# Substitutions in a minibinder against Paenibacillus cysteine dioxygenase

The target is cysteine dioxygenase from an unclassified Paenibacillus.

Target sequence: MSWNSFVNELERNVDWNDKSYRDSRAVEQILYEFGRQPEIIRERCETILLNNELLEEYEPHMNYPRITMDKFMLYMHPEDLFRIRIHRFKHKKLNGETTAKVHSHKWLYSTLILKGAYRDKSYRILNVNEQEKKAELSLVGDRVLSEGDTYSGMLDIAHQTINESVDEHCLTLFIRGKAMFPNARIYQPESGTFYPTYGARQQLRVGLEHISRLQVDFH

Starting binder: MIDEFKLVFTKNGEEVVIRLVVDEDEEEGYDAYKEAVEIMSRFGFDQLYNPLSASEENRIFLEEL

In silico complex, binder last:
């Protein structure tokens, strides 16, 4: 299967405008078949490296610097029906400590473990109070996903992903559908609360205003 | 998947670490990073975190696959 055949399978055999595609597991099945041919990913990476226009288009979507995980864009559908990425979950020697957040996503997604492994703790999200920003989490899974495994994320499932290896990265092939909400959510189990993710520029401005006030005290 | 965005600056031997939890579809992270470095420099801070450019780090990663 070539890279173009892989993309065509996703485009032609999945109705990305109908969220019921998650029920068919069509994306997972295509991922499973494709994952048996890892050289096609390398072909795509080489194509991107030789095409400065693609590199420039994708660079803004590869947010840096990151502590526990890197995201590398491989494909953005022209109508943004889906995106294909590689995620590299850094091992403990590079990430310093486990800081994985319990979170939910704003889109449906499917993933395939290409190399290494990670632990996935998953929780059903219950009794959401939007005004008070409260939600209950009920543990529904705690498993290690390893090379060849697939997984599909659901909108009512929060999870925490941890690479427990000391010295081996975990690489995944990741496909997300269209955003269904403006933000993902971070859950704080200790207080039973959650908050939305924010844009980097807004958060940096707040942080920089705080540091600006502290700068007076460094003299 | 959700992670933290890290910046490290120093002035007169003191370090400032900024850790942010950003949106998973963040598109402005690279520009925001560059803007932060410029602003912190105007306040007399030097950058301690060694930034491979986003392009160079992506290139290195893609070449290793």
């Amino acid at each position: 299967m070539s890279w173009n055949s892989f993309v065509n399978e996703l485009e032609r055999n999945v109705d990305w405008n109908d969220k019921s595609y998650r029920d068919s597991r069509a994306v997972e099945q295509i991922l499973y078949e494709f994952g048996r041919q890892p050289e096609i990913i390398r072909e795509r990476c080489e194509t991107i490296l030789l095409n400065n226009e693609l590199l420039e288009e994708y660079e803004p979507h590869m947010n840096y610097p990151r502590i526990t995980m890197d995201k590398f864009m491989l494909y953005m559908h022209p109508e943004d029906l889906f995106r294909i990425r590689i995620h590299r979950f850094k091992h403990k020697k590079l990430n310093g400590e486990t800081t994985a957040k319990v979170h939910s996503h704003k889109w449906l997604y499917s993933t395939l473990i290409l190399k290494g492994a990670y632990r996935d703790k998953s929780y059903r999200i219950l009794n959401v109070n939007e005004q008070e920003k409260k939600a209950e989490l009920s543990l529904v899974g705690d498993r290690v996903l390893s090379e060849g495994d697939t997984y599909s994320g659901m909108l009512d499932i929060a999870h925490q992903t941890i690479n427990e290896s000391v010295d081996e990265h975990c690489l995944t092939l990741f496909i997300r559908g269209k955003a269904m909400f403006p933000n993902a959510r971070i859950y704080q189990p200790e207080s039973g609360t959650f908050y939305p993710t924010y844009g980097a520029r807004q958060q940096l401005r707040v942080g920089l205003e705080h540091i600006s006030r502290l700068q007076v005290d460094f003299h | 998947m959700i992670d933290e965005f890290k910046l490290v600056f120093t002035k007169n031997g003191e370090e400032v670490v900024i850790r942010l939890v950003v949106d998973e579809d963040e598109e402005e992270g690279y520009d925001a990073y560059k803007e932060a470095v410029e602003i912190m420099s105007r306040f007399g801070f030097d950058q301690l975190y060694n930034p491979l450019s986003a392009s160079e780090e992506n290139r290195i990663f893609l070449e290793e696959l």

All structures and binding effects here are computed, not measured, so they may be mistaken.

## Design 1: I2P + P51A + L62K

This design scores below the starting binder, which remains the current lead. Originally, binder I2 rests against target H103 and I186, L62 against target C45 and L49, and P51 has no consistent partner. The variant has no reliable pose, so its contacts cannot show which substitution is responsible.

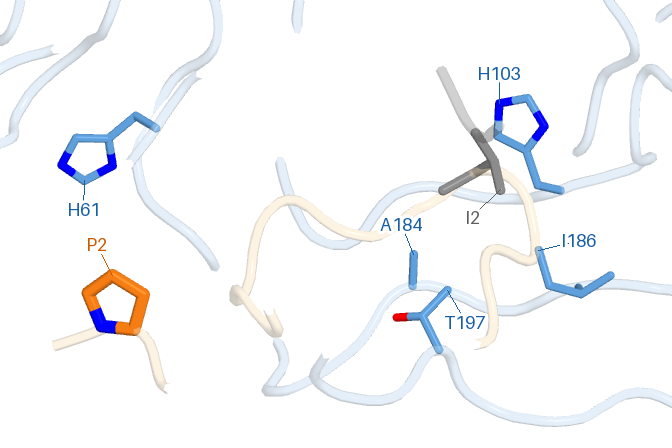
I2P is overlaid on the earlier pose near target H103 and I186, with the old side chain gray, the new one orange and target residues blue. The close-ups each come from a single predicted structure, whose polar contacts are dashed; the description keeps to bonds found in a majority of the models.

## Design 2: G29A + F43L + N58V

These substitutions score above the start and become the current lead. In the binder's second helix, N58 lay against target F72, whereas V58 meets target C45 and L49. A nonpolar side chain plausibly suits that greasy patch, though its contribution is not isolated. In the first helix, A29 only grazes target A200, much as glycine did, and L43 gives up the contact with target S212.

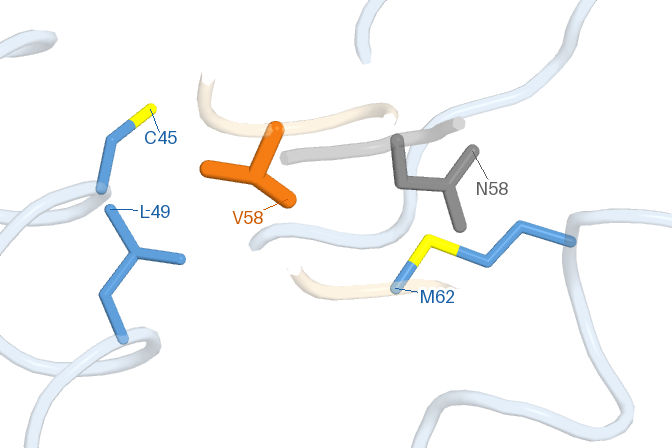
N58V is shown with target C45, L49 and M62, the old binder overlaid on the new pose.

## Design 3: I2V + E14R + V22I

The score is about level with the current lead, so nothing is kept. Binder V2 still covers target H103 and I186 and adds T197. On the second strand, R14 hydrogen-bonds to the backbone of target D217, and I22 reaches target A200. Meanwhile, binder D3 exchanges hydrogen bonds to target T68 for salt bridges with R66 and K71. Extra contacts at the substituted positions do not guarantee a gain.

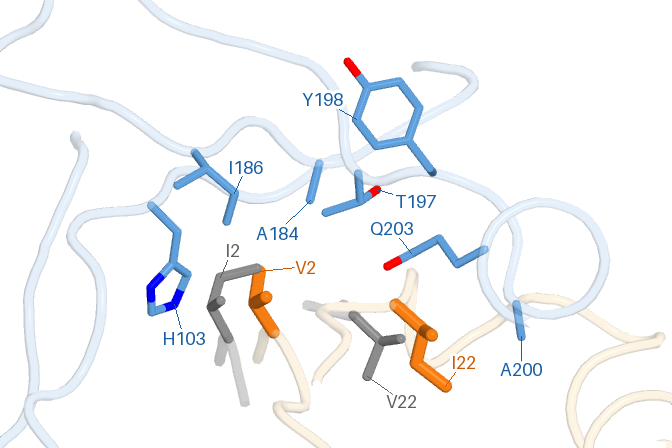
I2V and V22I appear with target H103, I186, T197 and A200.

## Design 4: E4K + F5L + E28Q

This combination scores below the current lead and is dropped. In the lead, binder E4 pairs its backbone with target I67, F5 lies against target Y64 and R66, and E28 contacts target R201. Removing acids near basic target residues may be unfavorable, but without a dependable pose for the variant, that is a guess.

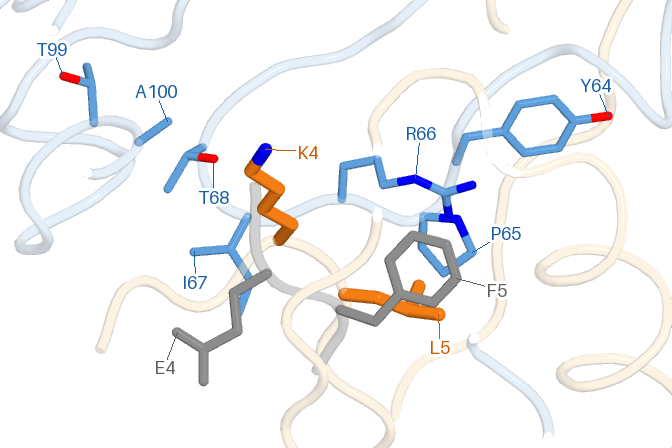
E4K and F5L are shown beside target Y64, P65, R66 and I67.

## Design 5: A29E + E57N

The pair scores about the same as the current lead and is not retained. Where binder A29 hardly touched the target, E29 gains a hydrogen bond to target Y64 and a salt bridge with R66. Binder N57 stays against target F72 but loses the glutamate's salt bridge with R88. The changes may offset each other, or neither may matter much.

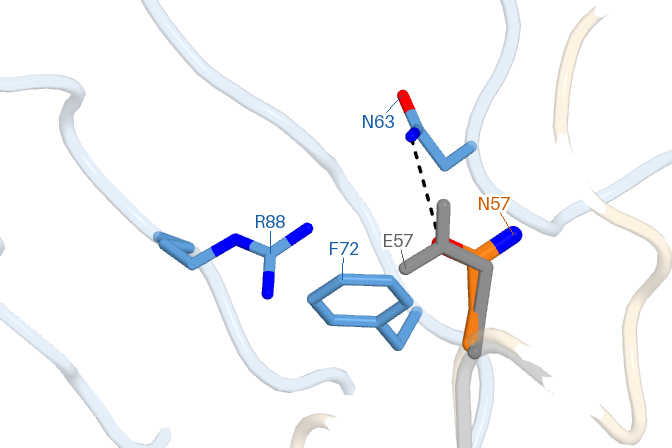
E57N is shown with target N63, F72 and R88.

## Design 6: M1P + S55P

With these prolines, the binder scores below the current lead, and both are discarded. Binder M1 contacts target M69, Y109 and H159 and makes a backbone hydrogen bond to H105. The shorter P1 meets only target M69 and F89, suggesting that it fills this pocket less well. Binder P55 keeps serine's contact with target L55, but proline may disturb the second helix, where binder A54 loses target M62.

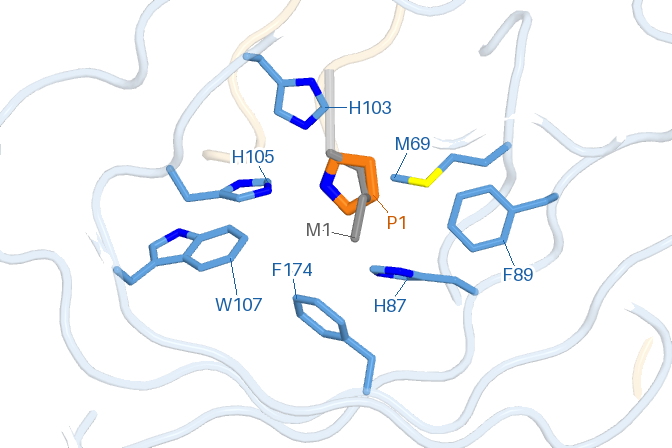
M1P is shown among target M69, H87, F89 and H105.

## Design 7: F5I + E26D

This design scores above the current lead and replaces it. On the binder's first strand, F5 lay against target Y64 and R66, while I5 meets Y64 and P65. Isoleucine favors strands and may fit these rings well. In the binder's acidic loop, E26 only brushed target Y64, whereas the shorter D26 hydrogen-bonds to the backbone of target A200. Either change could account for the gain.

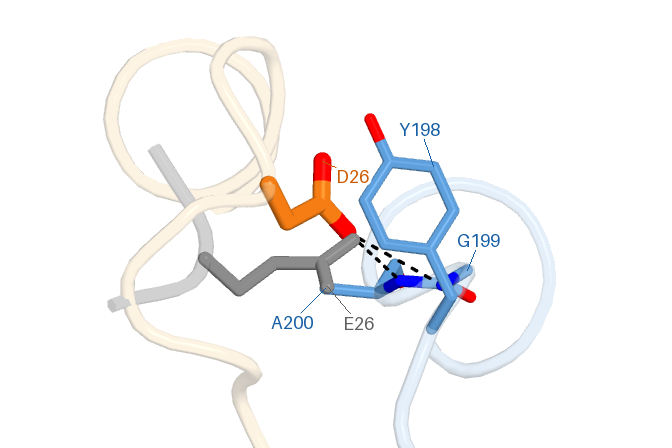
E26D is shown with target Y198, G199 and A200, the old binder overlaid on the new pose.

## Design 8: V22T + F61L + L62K

The trio scores above the current lead, and all three carry forward. Binder K62 preserves leucine's contacts with target R42 and C45 and adds a salt bridge with E46, as suits a long nonpolar stem with a charged tip. L61 retains target C45, F72 and I86 but gives up I41 and L171. At position 22, threonine contacts target A200 where valine met Y64.

L62K also appeared in design 1, so that decline may have come from its companions or from the different background.

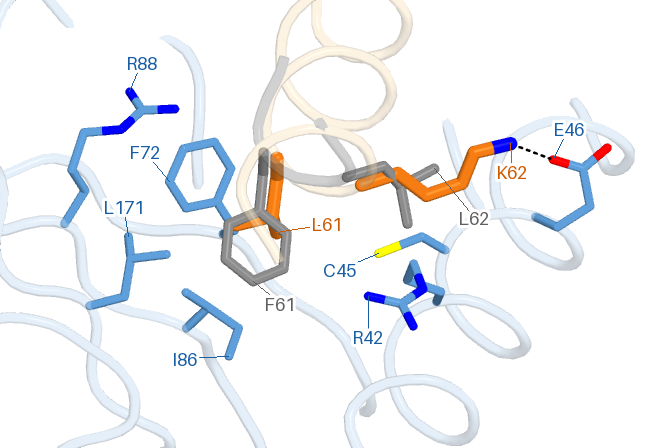
F61L and L62K appear with target R42, C45, E46, F72 and I86.

## Design 9: I5M + D23E

The result scores far below the current lead and is set aside. Binder M5 keeps target Y64 but loses P65. E23 preserves the salt bridge with target K106, yet only touches T197, to which aspartate hydrogen-bonded. Although the charge is conserved, the longer side chain may put it in a poorer position.

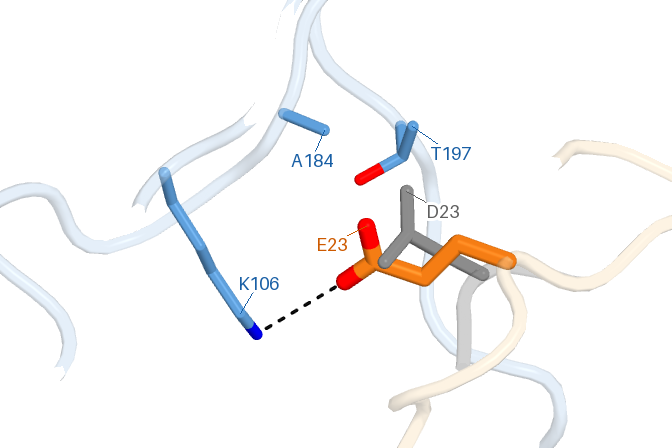
D23E is shown with target K106, A184 and T197, the old binder overlaid on the new pose.

## Design 10: Y30L + P51A

This pair also scores far below the current lead, which stays. Binder Y30 spans target E59, P60, N63 and Y64, hydrogen-bonding to several of them, while L30 contacts only E59. Binder P51 sits against target N63, Y64 and P65, and A51 retains only Y64. Both substitutions thus weaken coverage of the same target stretch, a likely reason for the drop.

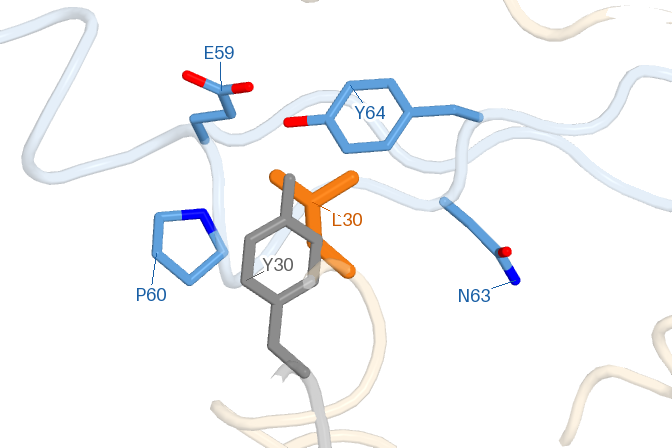
Y30L is shown against target E59, P60, N63 and Y64.

## Design 11: S55A + E57Q

Scoring above the current lead, this design takes its place. Binder A55 touches target L55 as serine did, but is less polar and better suited to a helix. Q57 keeps glutamate's contact with target F72 and adds target M62, including a hydrogen bond to its backbone. Unlike a carboxylate, an amide can donate such a bond. Asparagine in design 5 made none, perhaps because it is shorter.

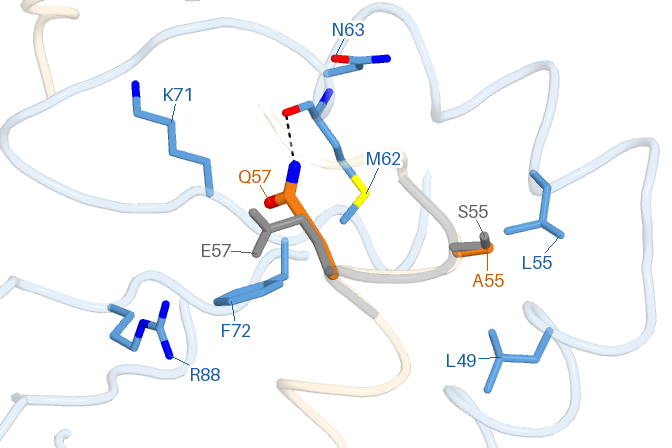
E57Q and S55A appear with target L55, M62 and F72.

## Design 12: E24T + Y33M + E35Q

These substitutions score far below the current lead and are rejected. Binder E24 lies against target H105, W107 and A184, hydrogen-bonding to the first two. T24 trades these for hydrogen bonds with target K71 and R85. In the first helix, M33 keeps target Y64 but loses P65, and neutral Q35 gives up the salt bridge with target R201. Any of these losses could contribute.

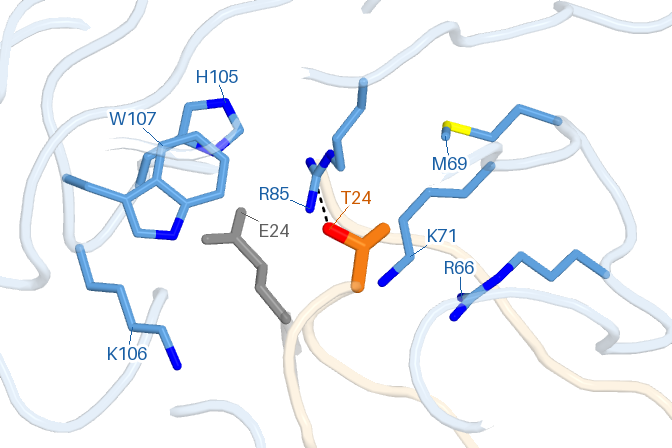
E24T is shown with target K71, R85, H105 and W107.

## Design 13: V17E + P51A

The score falls far below the current lead, and neither substitution is kept. Binder V17 had no regular target contact, while P51 rested on target N63, Y64 and P65. No trustworthy pose emerges. Losing proline is a plausible cause, though a new charge on the second strand could also disturb the binder's fold.

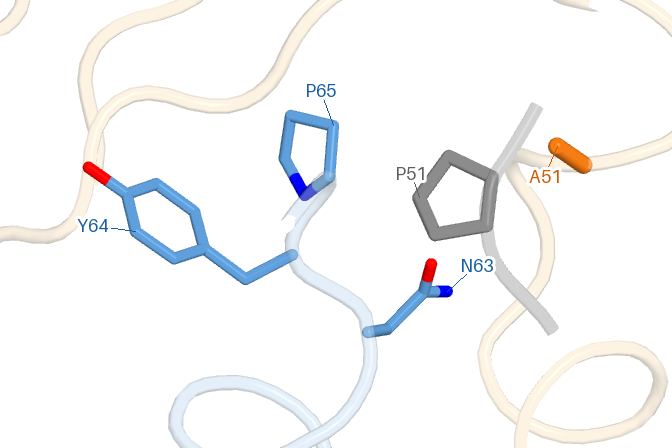
P51A is overlaid on the earlier pose beside target N63, Y64 and P65.

## Design 14: L52F + S53D + E64D

This variant scores far below the current lead and goes no further. Binder L52 and S53 only skimmed the target; now F52 meets target P60, and D53 has no consistent partner. D64 keeps the salt bridge with target R88 and adds a backbone hydrogen bond to K115, but loses glutamate's packing against R88. These modest changes do not explain so large a drop.

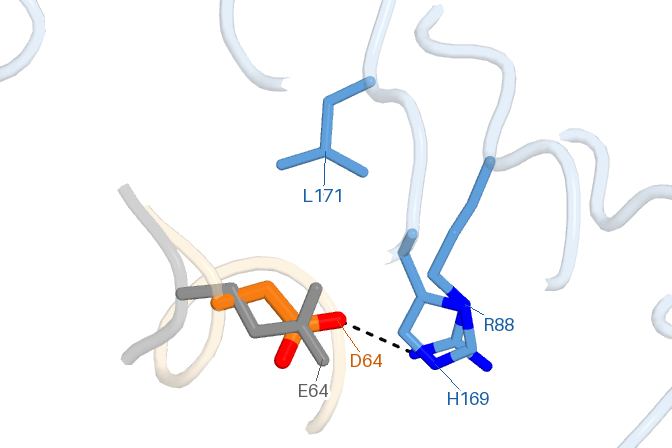
E64D is shown with target R88, H169 and L171.

## Design 15: V21I + Y30P

The pair scores below the current lead, which is unchanged. Binder I21 reproduces valine's contact with target K101 and its backbone hydrogen bond to Q203. Binder Y30 lay against target P60 and N63, whereas P30 just grazes P60 and Y64. Position 30 is the likelier culprit, since proline reduces contact and may also strain the helix.

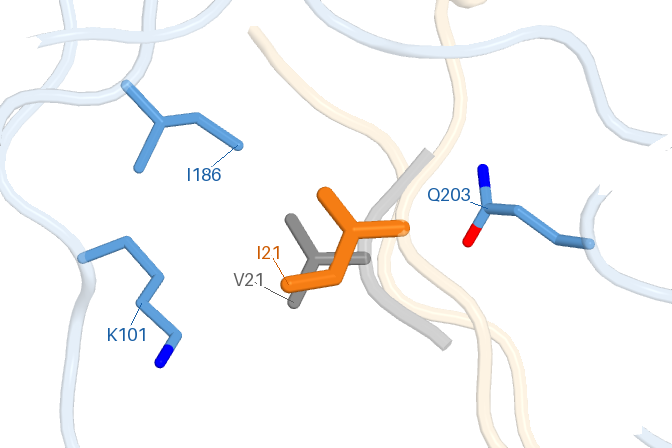
V21I is shown with target K101, I186 and Q203.

## Design 16: I2D + Y33E + A55Q

This design scores far below the current lead and is dropped. Binder D2 loses isoleucine's packing against target H103 and I186. E33 forms a salt bridge with target R66 but abandons Y64 and P65, while Q55 adds target L49 to the existing L55 contact. The new interactions apparently cannot compensate for putting charges on surfaces that suited nonpolar or aromatic groups.

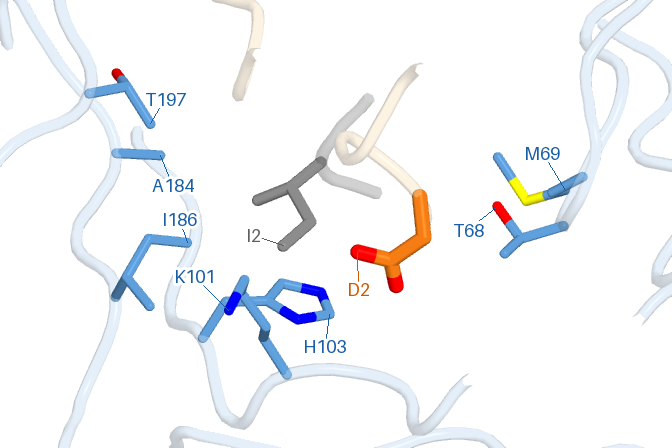
I2D is shown with target M69, H103 and I186.

## Design 17: L20T + Y30H

Together these score far below the current lead, so neither carries forward. Binder T20 retains target Q203 and L204 and adds a hydrogen bond to Q203. H30 retains target P60 and N63 and hydrogen-bonds to the N63 backbone. These contacts do not account for the decline. Possible causes include reduced nonpolar bulk and binder D23 losing target N183 and its packing against T197.

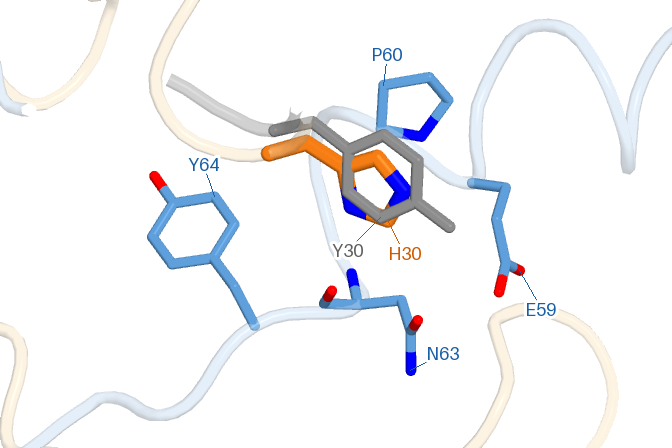
Y30H is shown beside target E59, P60, N63 and Y64.

## Design 18: I18L + P51A

The design scores far below the current lead and is not kept. The binder adopts a different pose, in which L18 loses isoleucine's contact with target I211 and only brushes P65. Binder A51 scarcely meets target Y64 and P65, which proline covered along with N63. Either substitution could have caused the shift.

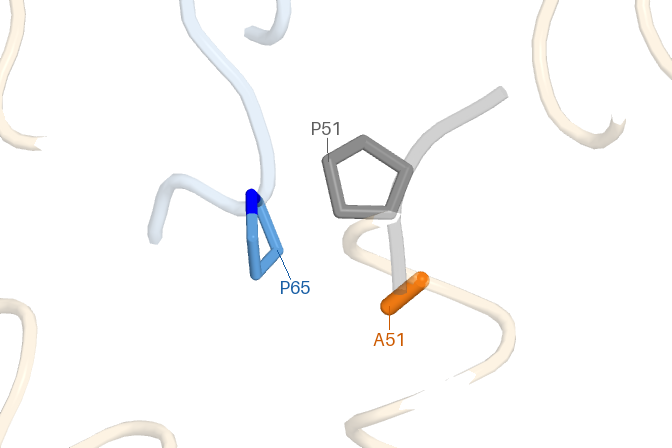
P51A is shown near target P65, the old binder overlaid on the new pose.

## The resulting binder

Design 11 is the best overall, scoring far above the start with a confidently predicted interface. It carries F5I + V22T + E26D + G29A + F43L + S55A + E57Q + V58 in place of N58, along with F61L + L62K.

Final sequence: MIDEIKLVFTKNGEEVVIRLVTDEDDEEAYDAYKEAVEIMSRLGFDQLYNPLSAAEQVRILKEEL

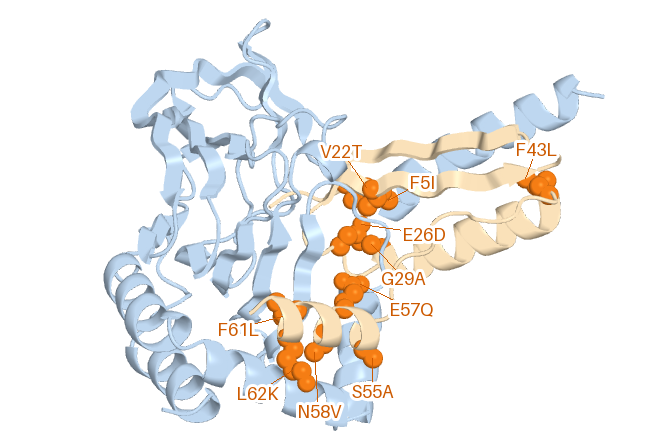
The final complex has the target in pale blue and the binder in pale orange, with side chains that differ from the start as orange spheres.

## What the target wants

Since the substitutions came in groups, individual preferences are inferences. At the binder's N terminus, the predictions favor methionine at 1 for the pocket around target M69 and H159, and a branched nonpolar residue at 2 against target H103 and I186.

Target residues 59–67 are a major contact surface. Binder positions 4 and 6 pair with their backbone, while binder I5, Y30, Y33 and P51 cover the side chains. Every design replacing Y30, Y33 or P51 scores lower.

The predictions also favor acids at binder positions 23–26, particularly D23 near target K106 and T197 and E24 against target H105 and W107, plus E35 opposite target R201. Nonpolar binder I18 and L20 meet target I211 and L204, respectively.

In the binder's second helix, the favored pattern is alanine at 55, glutamine at 57 for the target M62 backbone, nonpolar residues at 58 and 61 around target C45, and lysine at 62 beside target E46.

The predictions argue against new prolines at the N terminus or in the helices, charges at binder positions 2 and 33, and assuming that a conservative substitution or an extra hydrogen bond will help.